User: The target is a BLUF domain-containing protein from Breoghania.

Target sequence: MGLYQICYRSQIHDHVLHGDMDAEIERTTTRLRRLNRLNGITGALILTDTHIFQLIEGRVETIEDALECAAQDPRHHSIEILSRKAVEYRLFHDSWLYFADLRMDTDRDLPADIAAVMPNPATASVSDVLGLMGHVSGDLAEGHLTNELMLI

Starting minibinder: MIAEELAEEYDEEGASGLTRYRLSAFLYDFFEERNLEFDDEAAERLIRNLRAAIEEYDGSISSEDLADIVTEEFEEFMEELQ

Structure prediction before any mutation:
């Protein structure tokens, strides 16, 4: 079977928001990068103050399992599938998990693609979220990488 | 202990509960909780061997037999990490 892509939005659970978010972020991204590498998944996780957007790419069986496991993760809830489709190319072909933390970098003028989502992450359209994913993938291509796990 | 946990998962969900992704997650969480390291190549080999064993029985393996297989494969894996 070919390459598949799933993009979803979820709400961060209140008890996570009250805890040490930086430690939780590090633990989660480290785990997801390792699991993605072991399973041939590429993608991105975008963190806002209240919601997570995630895009995963890989073999259909594998990414459906990853989604099902994510649905059982108590750190978020209200998962909404925004897109589920076959694709010809990976959007994040050089990244097991590109991570963007938009909680801390949004106190200035925002690029249009970010501004379309950040004010209302709960209700941003599918088109706006996919546009945001394209924007962050472009930053990856321009060499703004901080992820040591990227392979060339 | 890991064999018992995987056997319980198998009893609840069958072979579909022990996919490659779920085994990867279980292995990662097992080692992280114990502050142990493992390399990806060794993990890949363990997961492949477990999946091959499960597939050989076409989903008819007992949870007791699965636990034995997991125990044997895991002991070999741990020896490789020393």
């Amino acid at each position: 079977m070919g390459l598949y892509q799933i993009c979803y939005r979820s709400q961060i659970h209140d008890h996570v928001l009250h805890g040490d978010m930086d430690a939780e972020i590090e633990r989660t991204t480290t785990r997801l990068r390792r699991l993605n590498r072991l399973n041939g998944i590429t993608g991105a996780l975008i963190l806002t103050d209240t919601h997570i957007f995630q895009l995963i790419e890989g073999r259909v069986e594998t990414i459906e399992d990853a989604l099902e496991c994510a649905a059982q993760d108590p750190r978020h809830h209200s998962i909404e599938i925004l897109s589920r489709k076959a694709v010809e190319y990976r959007l994040f072909h050089d990244s097991w998990l590109y991570f963007a933390d938009l909680r801390m970098d949004t106190d200035r003028d925002l690029p249009a693609d970010i501004a379309a989502v950040m004010p209302n992450p709960a209700t941003a359209s599918v088109s706006d979220v996919l546009g945001l994913m394209g924007h962050v993938s472009g930053d990856l291509a321009e060499g703004h990488l901080t992820n040591e796990l990227m392979l060339i | 202990m890991i064999a018992e946990e995987l056997a319980e998962e198998y009893d609840e969900e069958g072979a579909s509960g022990l996919t490659r992704y779920r085994l990867s997650a279980f292995l990662y969480d097992f080692f992280e909780e114990r502050n142990l390291e493992f390399d990806d190549e060794a993990a890949e080999r363990l997961i492949r061997n477990l999946r091959a064993a499960i597939e050989e029985y076409d989903g008819s393996i007992s949870s007791e037999d699965l636990a034995d297989i997991v125990t044997e494969e895991f002991e070999e894996f741990m020896e490789e990490l020393q």

Every structure and effect here is predicted, and none is measured.

What happens when the binder takes Tyr21 to Ala, Ala25 to Pro, Glu32 to Asp and Asp40 to Glu?

Reply: This mutant is predicted to bind far more weakly, so the starting design remains the running best. In that design, the binder's Tyr21 lies against the target's Leu35, Asn39, Ile41, Asp65, Ala66 and Cys69. Alanine removes that ring, and Pro25 may distort the binder's second helix. Both are plausible causes, but the mutant cannot be reliably placed on the target.

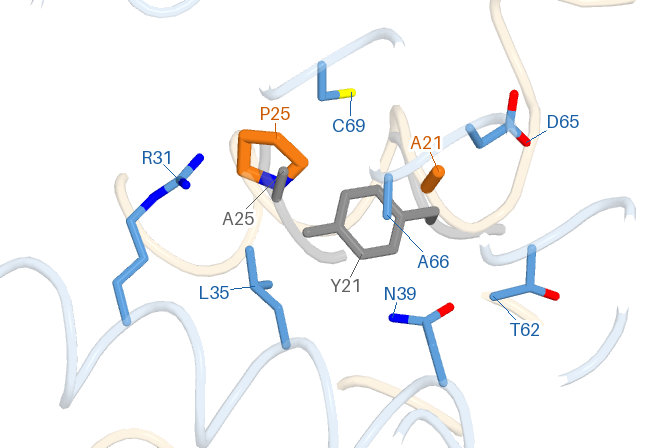
Tyr21 to Ala and Ala25 to Pro are overlaid on the earlier pose, with old side chains gray, new ones orange and target residues, including Leu35 and Cys69, blue. Each close-up shows one of several predicted models, with close polar atoms joined by dashes; the text counts only contacts that most of the models share.

User: What about Arg20 to Asn, Tyr28 to Asp, Asp40 to Phe and Ile47 to Leu?

Reply: The mutant is predicted to bind more tightly and becomes the running best, carrying all four mutations forward. Where the binder's Tyr28 rested against the target's Arg31 and Arg34, Asp28 forms salt bridges with them. The binder's Phe40 gives up aspartate's salt bridges to target Arg34 and Arg37 and lies against Arg37 and Leu38. Position 20 shifts its hydrogen bond from the target's Leu38 backbone to Asn39, while binder Leu47 makes no lasting contact. Charge pairing and nonpolar packing may both be better placed, though no single mutation can be credited.

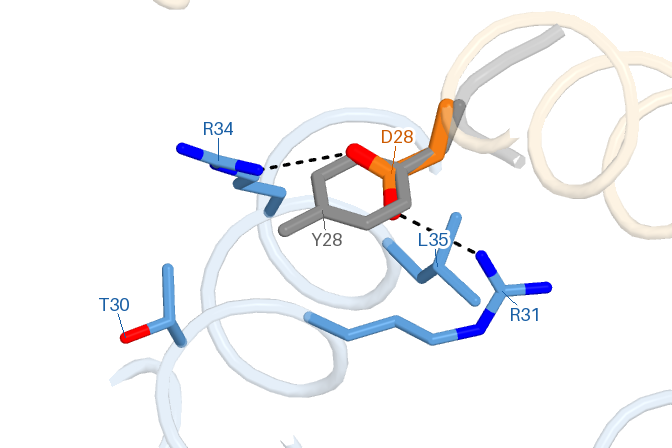
Tyr28 to Asp is shown with target Arg31, Arg34 and Leu35.

User: And Asn20 to Asp, Tyr21 to Phe, Ser24 to Thr and Phe40 to Tyr?

Reply: Predicted binding is weaker. The binder's Phe21 and Thr24 keep their predecessors' packing partners, but positions 20 and 21 lose their hydrogen bonds to target Asn39, and binder Phe38 comes off target Leu38. Those losses may outweigh the new contact between binder Tyr40 and target Arg34.

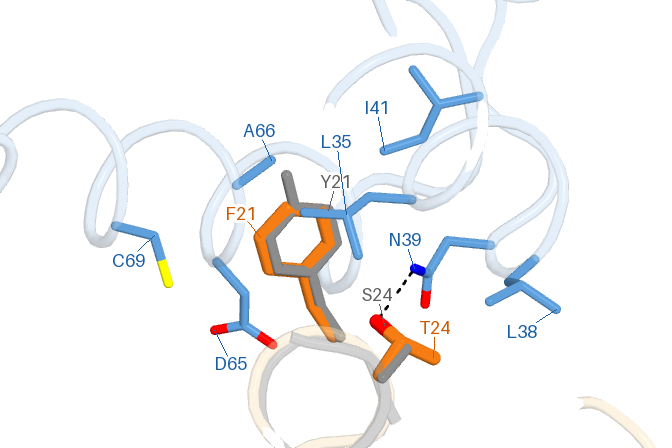
Tyr21 to Phe and Ser24 to Thr appear with target Leu35, Leu38 and Asn39.

User: How do Phe38 to Trp and Ser63 to Pro fare?

Reply: With these, the design is predicted to bind more tightly, and both join the running best. Trp38, in a binder loop, meets the target's Arg34 and Leu38 as phenylalanine did, perhaps covering them more fully with its larger ring. Pro63, in the binder's fourth helix, has no stable target contact, but could contribute indirectly.

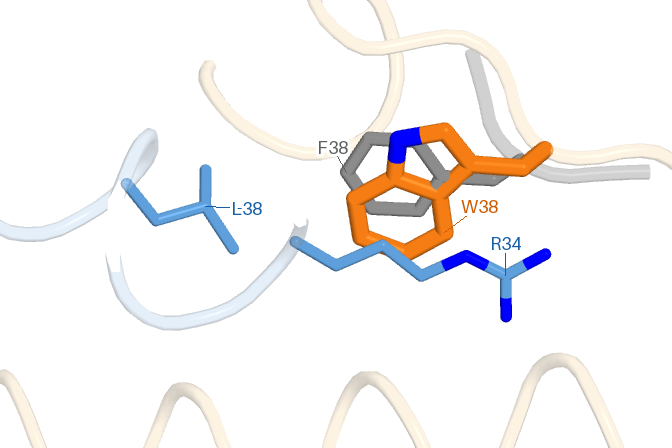
Phe38 to Trp is shown beside target Arg34 and Leu38.

User: What do Arg22 to Asn and Leu47 to Tyr do?

Reply: This mutant is predicted to bind far more weakly. In the running best, binder Arg22 leans on target Cys69, and binder Leu47 now reaches target Leu38. The shorter Asn22 loses its contact, the bulkier Tyr47 only grazes the target, and binder Asn20 loses its hydrogen bond to target Asn39. Poorer fit at either site could be responsible.

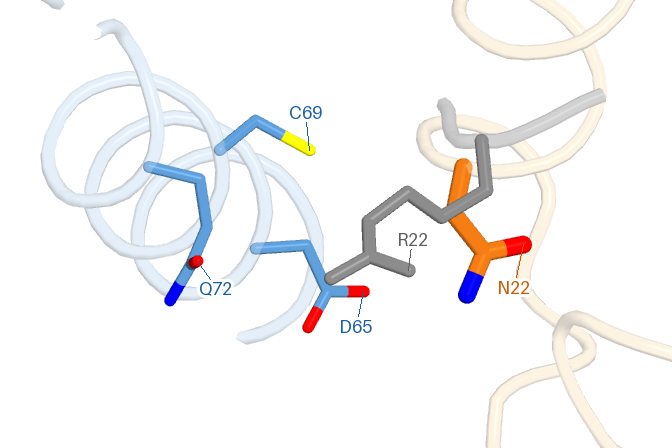
Arg22 to Asn appears with target Asp65, Cys69 and Gln72.

User: What about Thr19 to Ser and Asn35 to Gly?

Reply: Predicted binding is about the same, so neither is kept. The binder's Ser19 retains the hydrogen bond to target Asp65 without threonine's packing, suggesting that the methyl group matters little. Binder position 35 sits in a loop and makes no regular target contact.

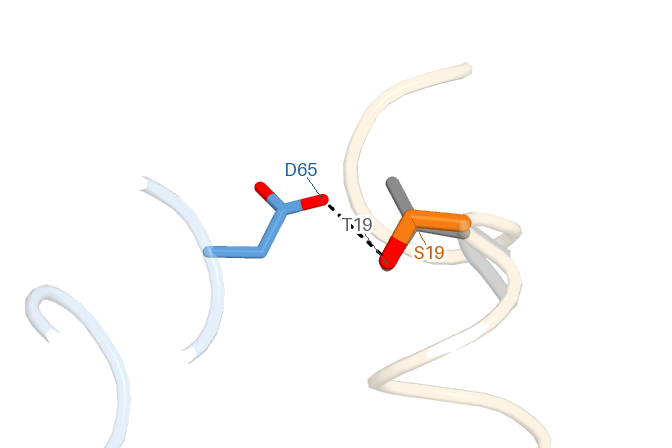
Thr19 to Ser is shown beside target Asp65.

User: And Ala25 to Lys, Asp29 to Phe, Phe40 to Tyr and Glu44 to Gly?

Reply: The mutant is expected to bind more weakly. The binder's Phe29 lies against target Arg31 but cannot replace aspartate's salt bridge, and binder positions 40 and 47 both stop packing against target Leu38. Either loss could matter. Binder positions 25 and 44 only brush the target before and after.

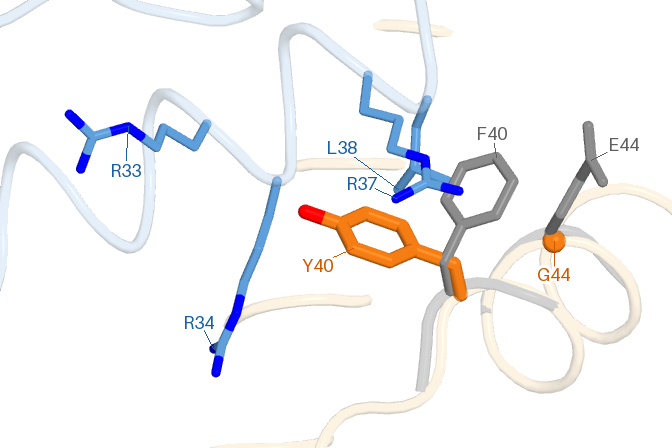
Phe40 to Tyr and Glu44 to Gly appear with target Arg34, Arg37 and Leu38.

User: What follows from Tyr21 to Gly, Asp28 to Met, Asp29 to Glu and Phe40 to His?

Reply: Weaker binding is predicted. The binder's Gly21 makes backbone hydrogen bonds to target Asn39 and Asp65, but the ring's broad packing is gone. So are the salt bridges from binder positions 28 and 29. A new bridge from binder Glu32 to target Arg31 and a hydrogen bond from binder His40 to target Arg37 apparently fail to compensate.

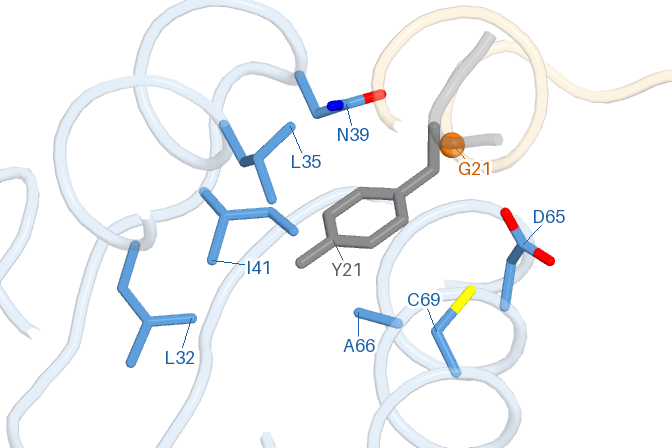
Tyr21 to Gly is shown with target Leu35, Asn39, Asp65 and Cys69.

User: How about Thr19 to Tyr, Tyr21 to Glu, Trp38 to Asp and Leu47 to Ile?

Reply: This mutant is predicted to bind far more weakly, and its position on the target is uncertain. Acids replace the binder rings that covered the target's Leu35, Ile41 and Leu38, and charged groups probably suit those nonpolar surfaces poorly.

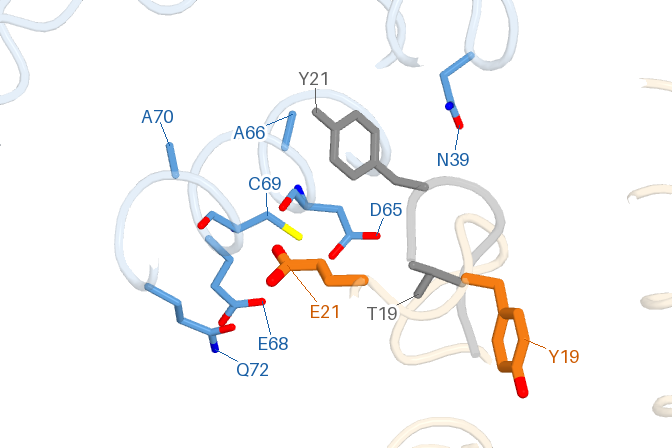
Tyr21 to Glu and Thr19 to Tyr are overlaid on the earlier pose near target Asn39, Asp65 and Cys69.

User: What about Arg22 to Gln, Ala53 to Lys, Phe74 to Tyr and Glu79 to Ala?

Reply: Together they weaken predicted binding. The binder's Gln22 scarcely reaches target Cys69. Hydrogen bonds from binder Thr19 and Asn20 also disappear, along with Leu47's packing. Only position 22 touches the target among those mutated, making it a natural suspect, although the others might disturb the binder's fold.

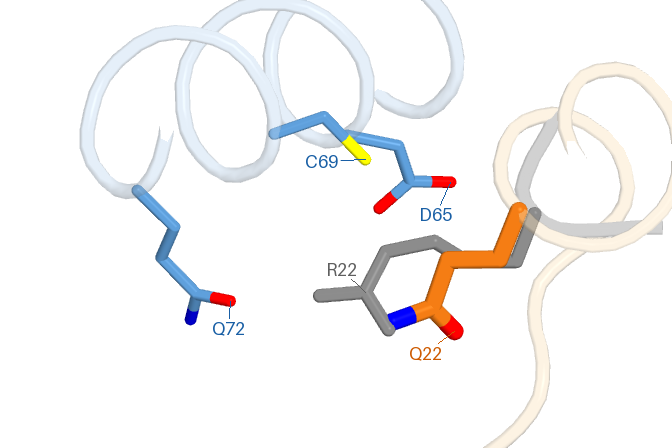
Arg22 to Gln appears with target Asp65, Cys69 and Gln72.

User: And Arg22 to Met, Asp28 to Asn, Glu32 to Met and Phe40 to Leu?

Reply: The resulting design is predicted to bind far more weakly. The binder's neutral Asn28 trades the salt bridges for a hydrogen bond to the backbone of target Arg31. Binder Leu40 misses target Leu38, binder Met22 hardly meets target Cys69, and hydrogen bonds from binder positions 19 to 21 vanish. New packing by binder Met32 against target Thr30, Arg31 and Arg34 seems a poor exchange.

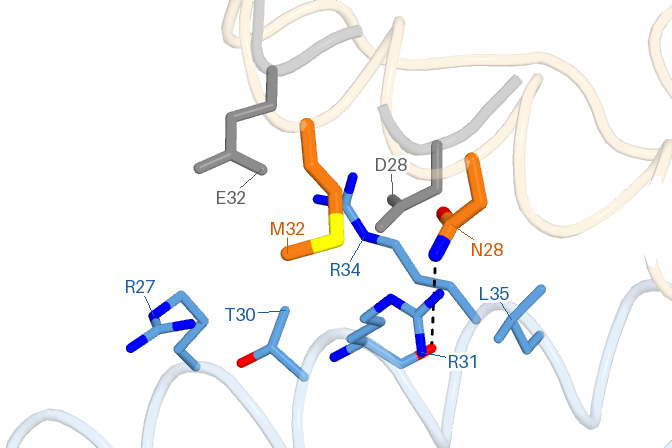
Asp28 to Asn and Glu32 to Met are shown with target Thr30, Arg31 and Arg34.

User: What do Tyr21 to Asp, Ser24 to Asn, Phe40 to Met and Leu47 to Ala do?

Reply: Predicted binding is far weaker, with no dependable model of the complex. Judging from the old contacts, the binder's Asp21 would bring charge to a largely nonpolar patch, while the other mutations all alter side chains that surround target Leu38.

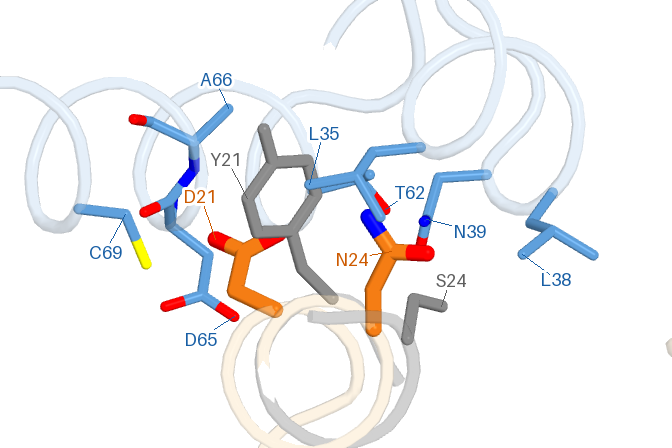
Tyr21 to Asp and Ser24 to Asn are overlaid on the earlier pose near target Leu35, Leu38 and Asn39.

User: How do Tyr21 to Pro, Asp28 to Tyr, Asp29 to Pro and Glu32 to Gln fare?

Reply: This mutant is expected to bind far more weakly, and its contacts cannot be trusted. It removes the binder's Tyr21 ring and the acids that pair with target Arg31 and Arg34. Proline lacks a backbone hydrogen-bond donor, so it may also disrupt the binder's second helix.

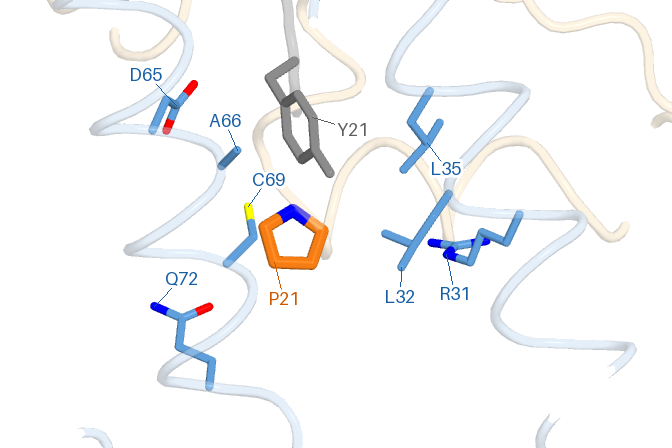
Tyr21 to Pro is overlaid on the earlier pose near target Leu35, Asp65 and Cys69.

User: What about Leu27 to Val and Asn35 to Gly?

Reply: Predicted binding is essentially unchanged, and the running best stands. Neither binder position steadily engages the target. The hydrogen bond from binder Thr19 to target Asp65 drops out, which suggests that it is dispensable on its own.

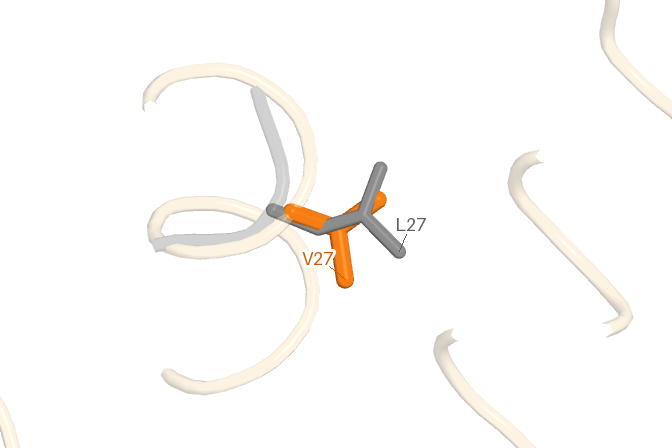
Leu27 to Val is shown with no target residue near enough to draw.

User: And Glu13 to Tyr, Arg22 to Lys, Ser24 to Asp and Glu32 to Ala?

Reply: The mutant is predicted to bind far more weakly and finds no convincing placement. The binder's small Ser24 normally sits against target Leu38 and hydrogen-bonds to target Asn39, where a charged aspartate may fit badly. Lysine might also fail to reproduce binder Arg22's packing. Binder positions 13 and 32 have little contact to lose.

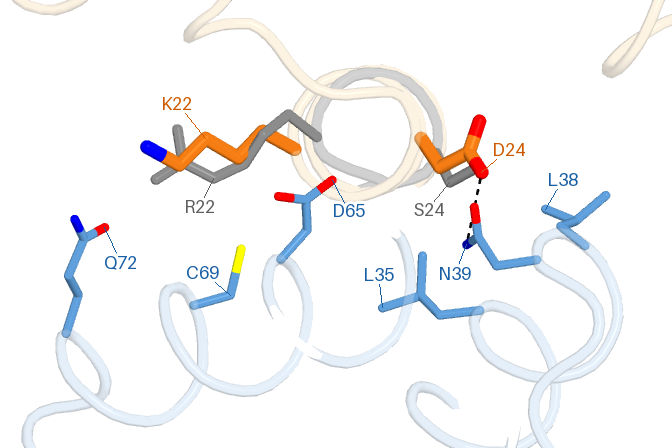
Ser24 to Asp and Arg22 to Lys are overlaid on the earlier pose near target Leu38, Asn39 and Cys69.

User: What happens with Arg22 to Gln and Asp28 to Tyr?

Reply: The pair gives weaker predicted binding. The binder's Tyr28 rests against target Arg31 and Arg34 without pairing with their charges, and binder Gln22 only skims target Cys69. Hydrogen bonds from binder positions 19 to 21 are lost too. Gln22 also appears in an earlier mutant with weaker predicted binding, so tyrosine's share is unclear.

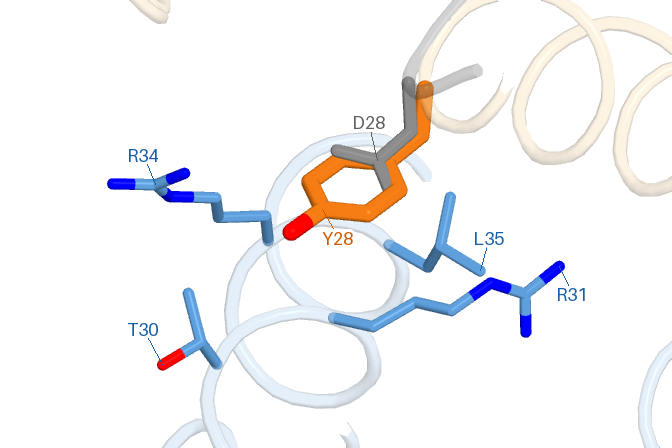
Asp28 to Tyr appears with target Arg31, Arg34 and Leu35.

User: How about Asn20 to Thr and Ser24 to Trp?

Reply: This mutant is predicted to bind far more weakly, with no reliable bound arrangement. Both replaced binder residues hydrogen-bond to target Asn39. Tryptophan is probably too large for serine's space, and threonine may not reach as asparagine does.

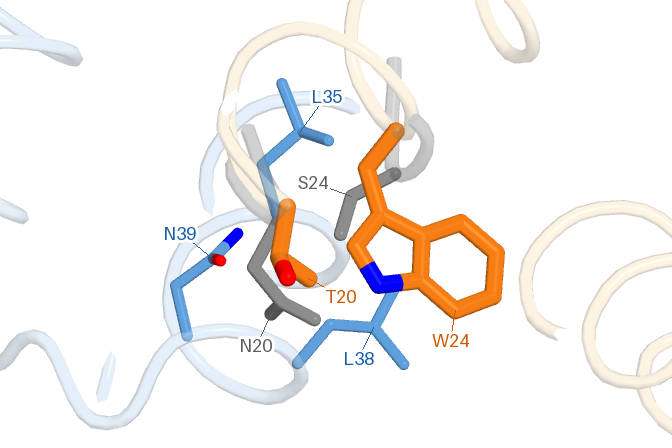
Ser24 to Trp and Asn20 to Thr are overlaid on the earlier pose near target Leu35, Leu38 and Asn39.

User: Which design is best overall?

Reply: It combines Arg20 to Asn, Tyr28 to Asp, Phe38 to Trp, Asp40 to Phe, Ile47 to Leu and Ser63 to Pro. It is predicted to bind far more tightly than the start, with a confidently modelled interface.

Final sequence: MIAEELAEEYDEEGASGLTNYRLSAFLDDFFEERNLEWDFEAAERLLRNLRAAIEEYDGSISPEDLADIVTEEFEEFMEELQ

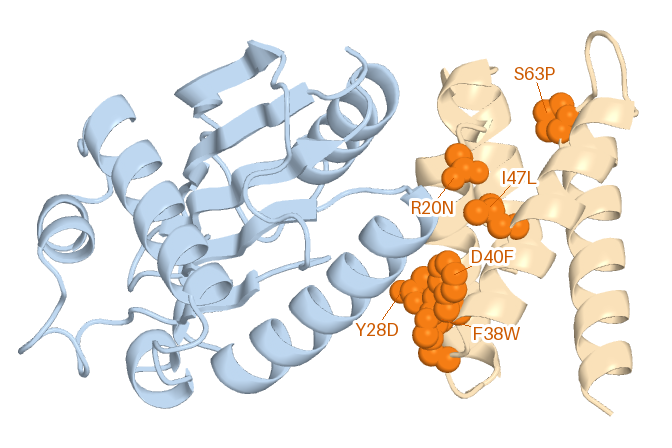
The whole complex shows the target in pale blue, the binder in pale orange and side chains that differ from the start as orange spheres.

User: What does this target want from a binder?

Reply: The predictions favor a binder helix with Tyr21 spread over the target's Leu35, Ile41, Ala66 and Cys69, and a long Arg22 beside it. They favor neutral hydrogen-bonding side chains, binder Asn20 and a small Ser24, facing target Asn39, and acidic binder Asp28 and Asp29 facing the target's Arg31 and Arg34 patch. Around target Leu38, they favor the binder's nonpolar Trp38, Phe40 and Leu47. Binder position 19 accepts threonine or serine.

They disfavor losing the tyrosine at binder position 21, replacing Arg22, adding bulk or charge at 24, neutralizing 28 or 29, and putting proline into that helix. Because every mutant combines mutations, these preferences for individual positions remain inferences.